Q: The target is DNA repair protein RecO from Pseudomonadota.

Target sequence: MQHSLGYILRTRPYSDANVIVDLFSKQAGRITCMARPAKLRGKVQKGHLQPFRILQVELQGRGEMLRLSQTDERFRHRIPVANLLYGLYLNELILRLIPQNTSLDAMYRYYQDALQLLVESDEPMLVAMRFELALMDGLGHTLNLWNDDHNGSELIAGQRYLYSAGSGVLPYDANQPQPAGVLVSSDLLIAMREPAEMTMSDLQQQRQFLDKFWLQLVSKPFNSRKLLSF

Starting nanobody, numbered sequentially along the chain: QVQLQESGGGLVQAGGSLRLSCAASGYIPFISINGWYRQAPGKEREFVAAITLFGNTFYADSVKGRFTISRDNAKNTVYLQMNSLKPEDTAVYYCAAIDLLYRRLRYWGQGTQVTVSS

Predicted structure:
């Protein structure tokens, strides 16, 4: 009997009686399992298989597909309707970017905190962008706000740099061959050192950078992102 | 409410070492101790070192190779190991935490004096 706390990120039909459940587990990270939900009564109730709830779950079996054998709701983030799409966006980020069976303990904590902020926030896109920056860092794509990652030299204001996945913030030289990446101004990177002082223009540039970066990394836009305005 | 406590400052001869510590009391979502800054008399507060939640580190050019930032998540404490100290490192050193809600300013500790004699 495996016992864990976790969130439902998504369910998908598998057969008439079974669903595939994508969990974000506190200890095991993102895992996929099978469930046979009961409509009214049973160890796995259909009503528990909803996002934004902390469930205590029991998992059974061995090999690559575990079975969800029991769910017990421990807490529910009461995200207002206006912010629900942002919560689904966070779920899609986790589903698309965190490999299965990868534990990122700090990301579980950040996800939990981000959901709770969405309960009260009147600026949910800013909550989402902070989560995205933390996710970049947790996946090894750290955004260096102080130095280029080629020479370790301090960023020079008023210049463009290339952010390349796997290589970081590189000096940009239009006269040299360049790896794939996203152009970013040093002024944005410097502004990000003081998030509370970022202007709306800075935030819009940050949003554009994140959108371009994710698209290069995953090759398809996130479905939930296109439903959000900013 | 988050309170930050620095310790480990003092007087040291050039070439010497000091280790600064910064501990936070309490927990606030998205707030963590993430860096060290310093302010010499008559100058603006300047960046020294930063550490991300996931342990990646960054340094000002003036301290690179001499200073090392680290974190003990179990103790909710951030450290700055300062080696090969120079008189120009003399300053009040502040640890900083960032409030991830855009409506709040960065939290600062009280500061600890570091004095490097020649």

A: All structures and binding effects here are model predictions, not experimental findings.

Q: What does Y102->M do in the binder's CDR3?

A: It is predicted to impair binding, so the starting design remains the reference. The tyrosine lies against the target's L126, P195 and L203, and flexible methionine may cover that nonpolar patch less well than a ring. The variant has no reliable placement, so its contacts are unknown.

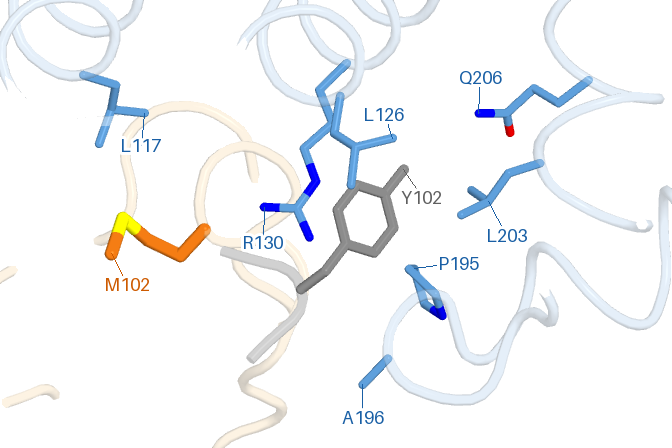
Y102->M overlaid on the reference pose near target L126, P195 and L203, with the old side chain gray, the new one orange and target residues blue. These views use one predicted model apiece and draw its polar contacts as dashes; the discussion ignores those that don't recur across predictions.

Q: How about A50->I/T52->D in CDR2?

A: Computed binding goes down sharply. In the reference, the binder's A50 touches target W146 and its T52 hydrogen-bonds to target D137. Isoleucine could crowd the tryptophan, and aspartate would bring one negative charge up to another. The model cannot settle on a complex, and either replacement could be responsible.

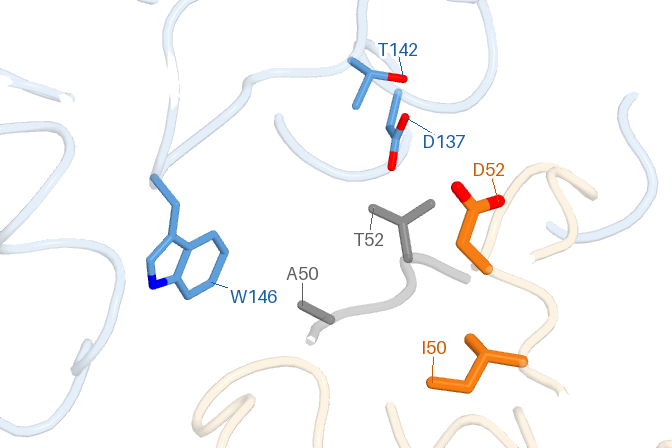
A50->I/T52->D with target D137, T142 and W146.

Q: And N56->L/F58->W, further along CDR2?

A: This variant is far less likely to bind, by the model, and its position is uncertain. Leucine cannot make the asparagine's hydrogen bonds to target D137 and T142. Tryptophan may also be too large where the phenylalanine meets the target loop at T142, N144 and W146.

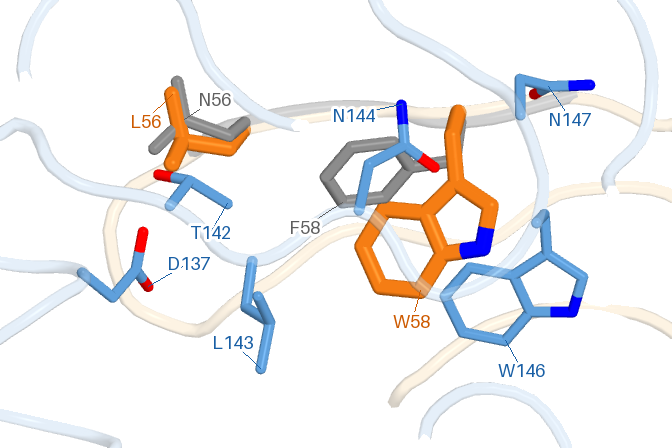
N56->L/F58->W overlaid on the reference pose near target D137, T142, N144 and W146.

Q: What happens with T52->K alone?

A: It is computed to be strongly unfavorable, with no dependable pose. Lysine might seem a natural partner for target D137, but threonine already reaches that carboxylate with a short hydroxyl side chain. The site probably needs a compact hydrogen-bond donor and has little room for a long one.

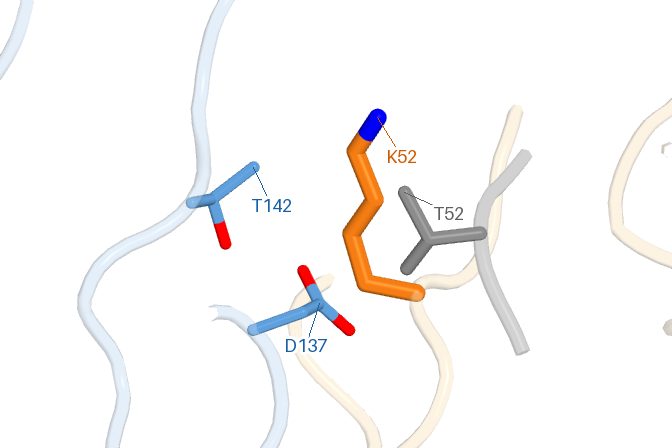
T52->K beside target D137 and T142.

Q: What about F58->K/L101->T, in CDR2 and CDR3?

A: The pair is predicted to bind much worse. It removes the ring next to target W146 and the leucine touching target L117. Losing nonpolar surface at both sites is a plausible cause, though no trustworthy complex emerges to show it.

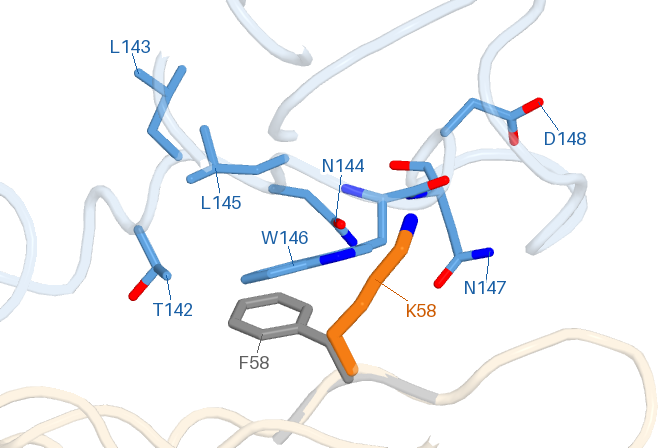
F58->K overlaid on the reference pose near target T142, N144 and W146.

Q: How does F54->K/I98->L fare?

A: Computed binding falls steeply, and the binder cannot be placed with confidence. Its F54, in CDR2, normally nestles against target A106, M107, D137 and G138, a largely uncharged spot where lysine could be costly to bury. The CDR3 replacement at 98 reshapes a contact with target P195 and may contribute too.

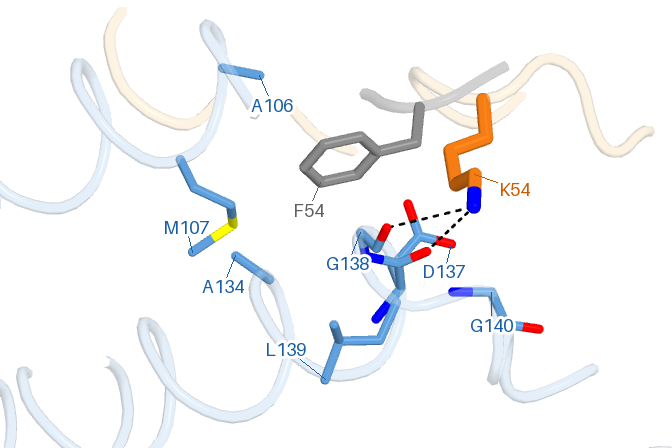
F54->K near target A106, M107, D137 and G138.

Q: What comes of F30->E/F54->Y, in CDR1 and CDR2?

A: It is predicted to impair binding severely. The binder's F30 rests on a target helix at Y110, D113, A114 and L117, so glutamate would put a charge near both an acid and nonpolar side chains. Tyrosine adds a hydroxyl to the ring beside target G138. The resulting pose is too uncertain to interpret.

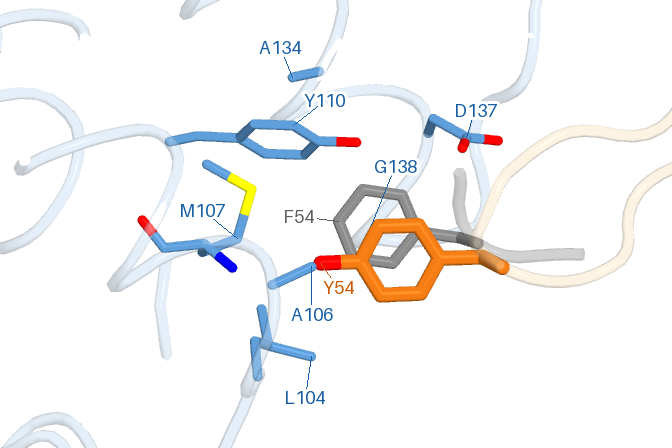
F54->Y among target A106, M107, D137 and G138.

Q: What does F30->V do?

A: It is predicted to improve binding and becomes the reference. Valine keeps contact with target Y110 and D113, gives up A114 and L117, and reaches R109, while its backbone hydrogen-bonds to target R130. The binder's Y27 loses its bond to target D113. A smaller nonpolar residue may let CDR1 settle more comfortably against the helix.

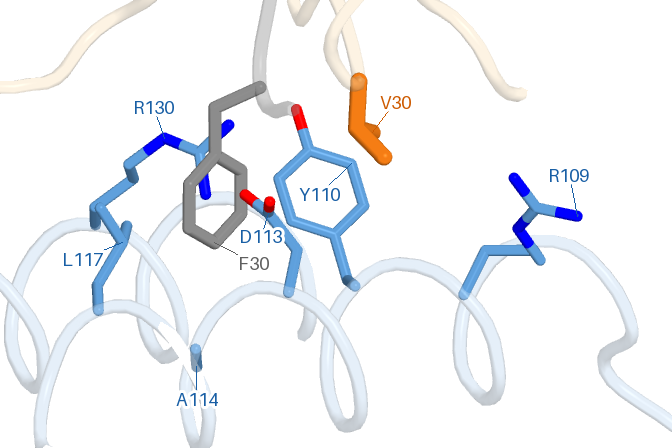
F30->V with target R109, Y110, D113 and R130.

Q: And L100->Y/Y102->R/R103->T in CDR3?

A: Computed binding goes up, and all three replacements join F30->V in the reference. Where leucine touched target L133, tyrosine lies against P195 and hydrogen-bonds to the backbone of M192. Position 102 moves from target L126, M198 and L203 to L117, and position 103 loses its salt bridge to target E123.

The binder's L101 also gains contact with target Y110 and D113, although V30 loses its backbone bond. The loop seems to find a better seat, but no single replacement can take the credit.

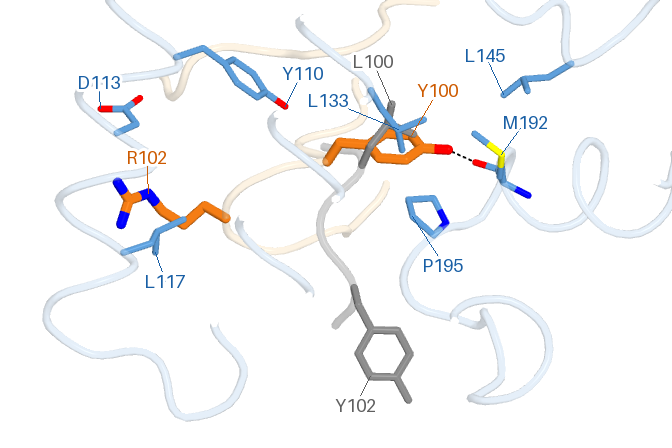
L100->Y and Y102->R near target L117, L133, M192 and P195.

Q: What is the effect of N56->K/L105->Q, in CDR2 and CDR3?

A: The variant is more likely to bind, by the model, and both replacements enter the reference. Lysine still touches target T142 but drops the hydrogen bonds to it and D137. Glutamine grazes target P195 and A196, much as leucine grazed A196.

These contacts do not explain the gain, which may arise elsewhere. The binder's framework Y37 now hydrogen-bonds to target W146, F54 reaches target L104, and I98 reaches target R193, though some other contacts disappear.

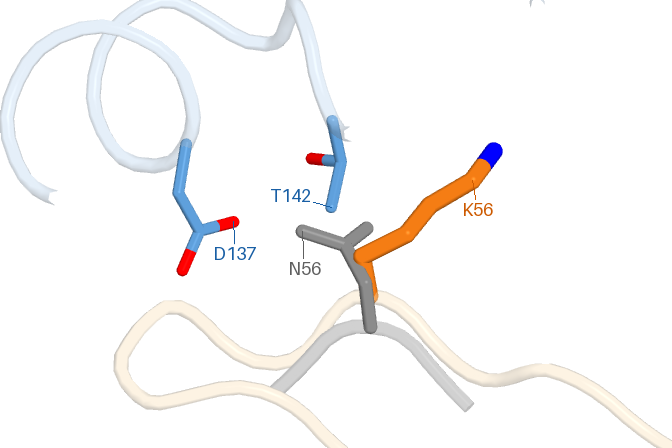
N56->K beside target D137 and T142.

Q: What about F54->Y by itself?

A: It is computed to be unfavorable and is not kept. The ring retains its neighbors and even adds hydrogen bonds to the backbone of target A106 and M107. However, the binder loses Y37's bond to target W146, T52's close fit against target D137 and F58's contact with target T142. Accommodating the hydroxyl may shift the binder enough to outweigh the new bonds.

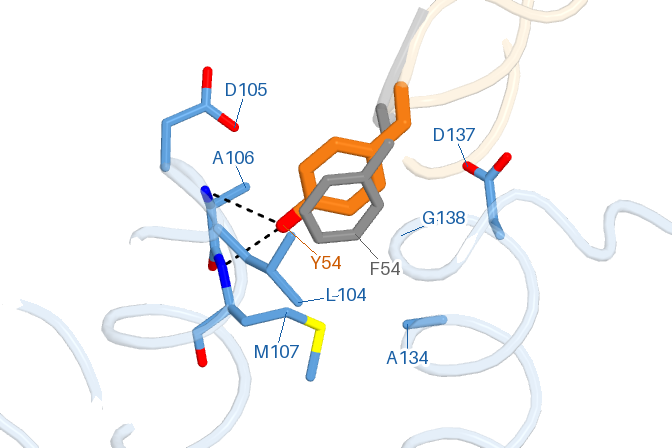
F54->Y with target L104, A106, M107, D137 and G138.

Q: How does S32->R/F54->Y/F58->W compare?

A: It is predicted to bind far worse than the reference. In CDR1, serine's hydrogen bond to target Y110 gives way to an arginine that only brushes Y110, L133, A134 and D137. Tyrosine at 54 loses target L104 and M107 and the backbone bond to D137, while tryptophan at 58 gains no new partners. Enlarging all three side chains may disturb a close fit.

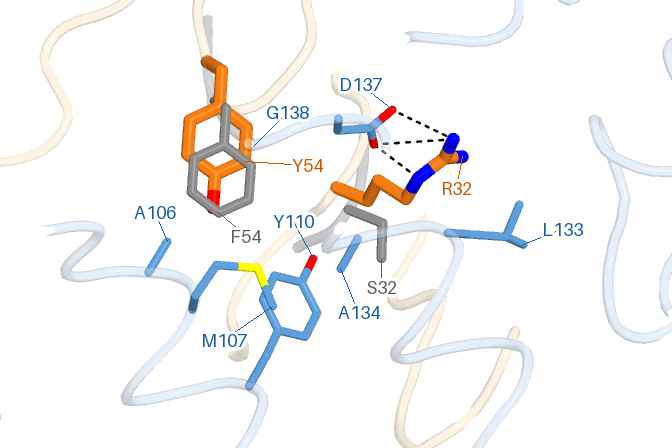
S32->R and F54->Y near target A106, Y110, L133 and D137.

Q: And S32->T/K56->N/R104->F?

A: Computed binding drops greatly, even though asparagine recovers its hydrogen bonds to target D137 and T142. Threonine at 32 fails to keep the bond to target Y110. In CDR3, R104 had a salt bridge to target E123, a contact with L126 and a backbone bond to A196. Phenylalanine trades these for contact with target R130, P195 and A196, and the binder's Y100 loses its bond to target M192. The lost polar anchors are a likely cost.

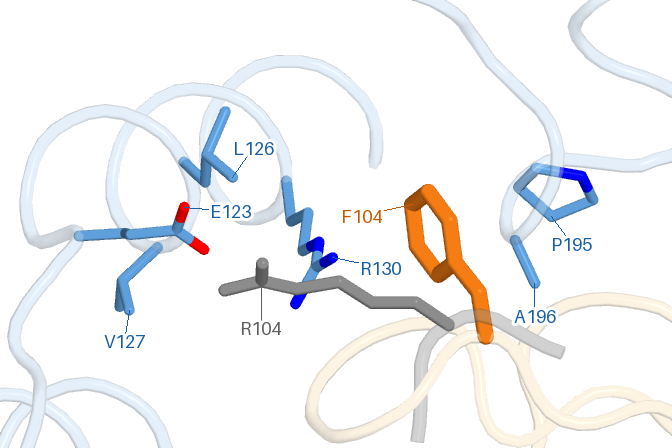
R104->F among target E123, L126, R130, P195 and A196.

Q: What follows from P29->D/R104->D/R106->S?

A: The combination is computed to be highly unfavorable. Aspartate at 29 gives CDR1 a salt bridge to target R109 where proline had no steady contact. But CDR3 loses its bridges to target E123 and E194: aspartate at 104 only skims A196, and serine at 106 has no lasting partner. This acidic part of the target appears to prefer the arginines.

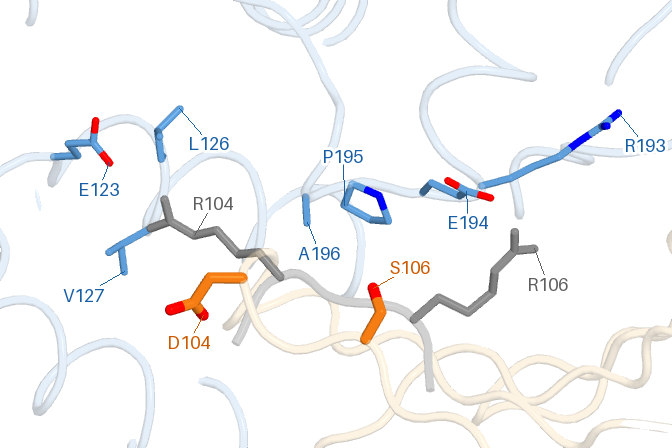
R104->D and R106->S near target E123, E194 and A196.

Q: What does L53->I/R102->S do?

A: It makes the nanobody much less likely to bind, by the model. In CDR2, isoleucine touches target A106 and Y110 just as leucine does. The reference's R102 now forms a salt bridge with target D113, which serine cannot replace. That loss could matter, but so could isoleucine's different branching, since the neighboring F54 loses target L104 and its backbone bond to D137.

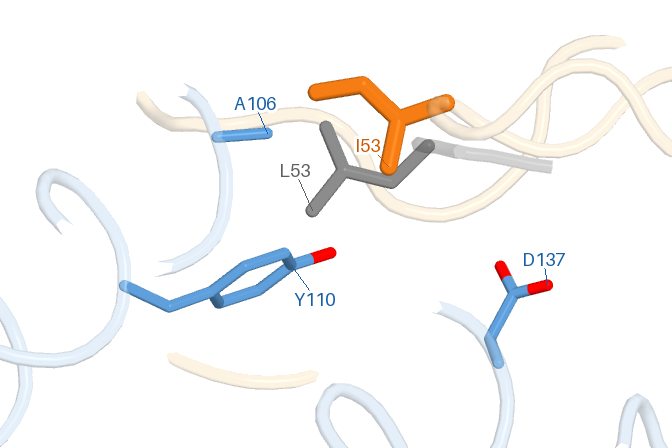
L53->I beside target A106, Y110 and D137.

Q: How about V30->K/F54->Y/L101->P?

A: This variant is predicted to impair binding heavily and yields no reliable complex. Lysine would bring a positive charge toward target R109, and tyrosine is already computed to be unfavorable alone. Proline could bend CDR3 while removing a leucine that spans target Y110, D113, A114, L117 and V127. Their separate shares are unknown.

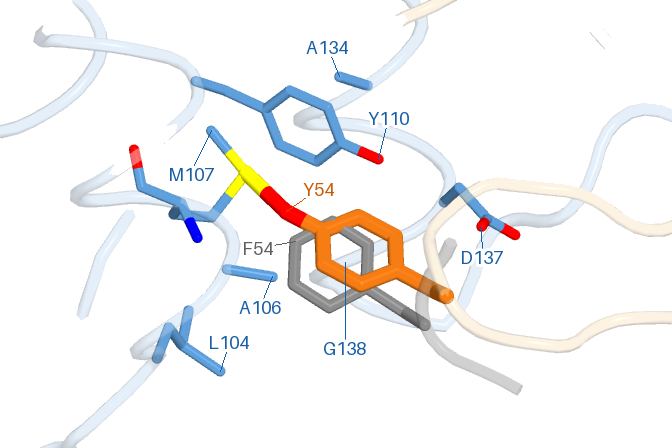
F54->Y near target L104, A106, M107 and G138.

Q: What is the result of F58->I/Y100->S/R102->N?

A: It is predicted to bind much worse, with its placement in doubt. The binder gives up the ring beside target W146, the tyrosine that meets target R130, M192 and P195, and the charge paired with target D113. The smaller side chains probably cannot maintain those interactions.

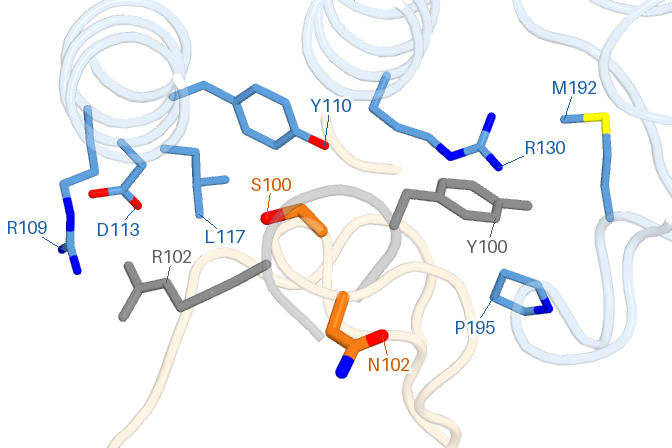
Y100->S and Y102's successor replacement, R102->N, overlaid on the reference pose near target D113, R130, M192 and P195.

Q: Which design is best overall?

A: It is the reference carrying F30->V/N56->K/L100->Y/Y102->R/R103->T/L105->Q. It is predicted to bind far better than the start, and its interface is modelled with confidence.

Final sequence: QVQLQESGGGLVQAGGSLRLSCAASGYIPVISINGWYRQAPGKEREFVAAITLFGKTFYADSVKGRFTISRDNAKNTVYLQMNSLKPEDTAVYYCAAIDYLRTRQRYWGQGTQVTVSS

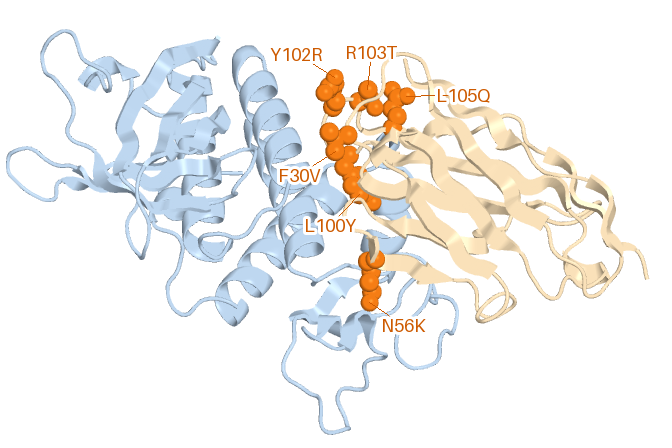
The final complex, with the target pale blue, the binder pale orange and side chains that differ from the start as orange spheres.

Q: What does this target want from a binder?

A: The predictions favor a close-fitting nonpolar surface supported by short hydrogen-bond donors. Along the target helix around Y110, that means a small hydrophobic residue at binder position 30, serine at 32 and leucine at 53 and 101. Beside target D137 and G138, it means threonine at 52 and phenylalanine at 54. Target W146 is surrounded by the binder's I33, Y37, F47, A50 and F58, with K56 against nearby target T142.

In CDR3, the favored design sets I98 and Y100 against target P195, with the tyrosine bonding to the backbone of target M192. Arginines at binder positions 102, 104 and 106 pair with target D113, E123 and E194, respectively.

The clearest things to avoid are lysine at 52 and tyrosine at 54, each predicted to impair binding alone. Combined replacements also argue, less directly, against charge at 30, larger residues at 32 and 50, replacing F58 or L101, and removing those arginines. The predictions favor preserving the overall fit over adding a hydrogen bond or salt bridge at its expense.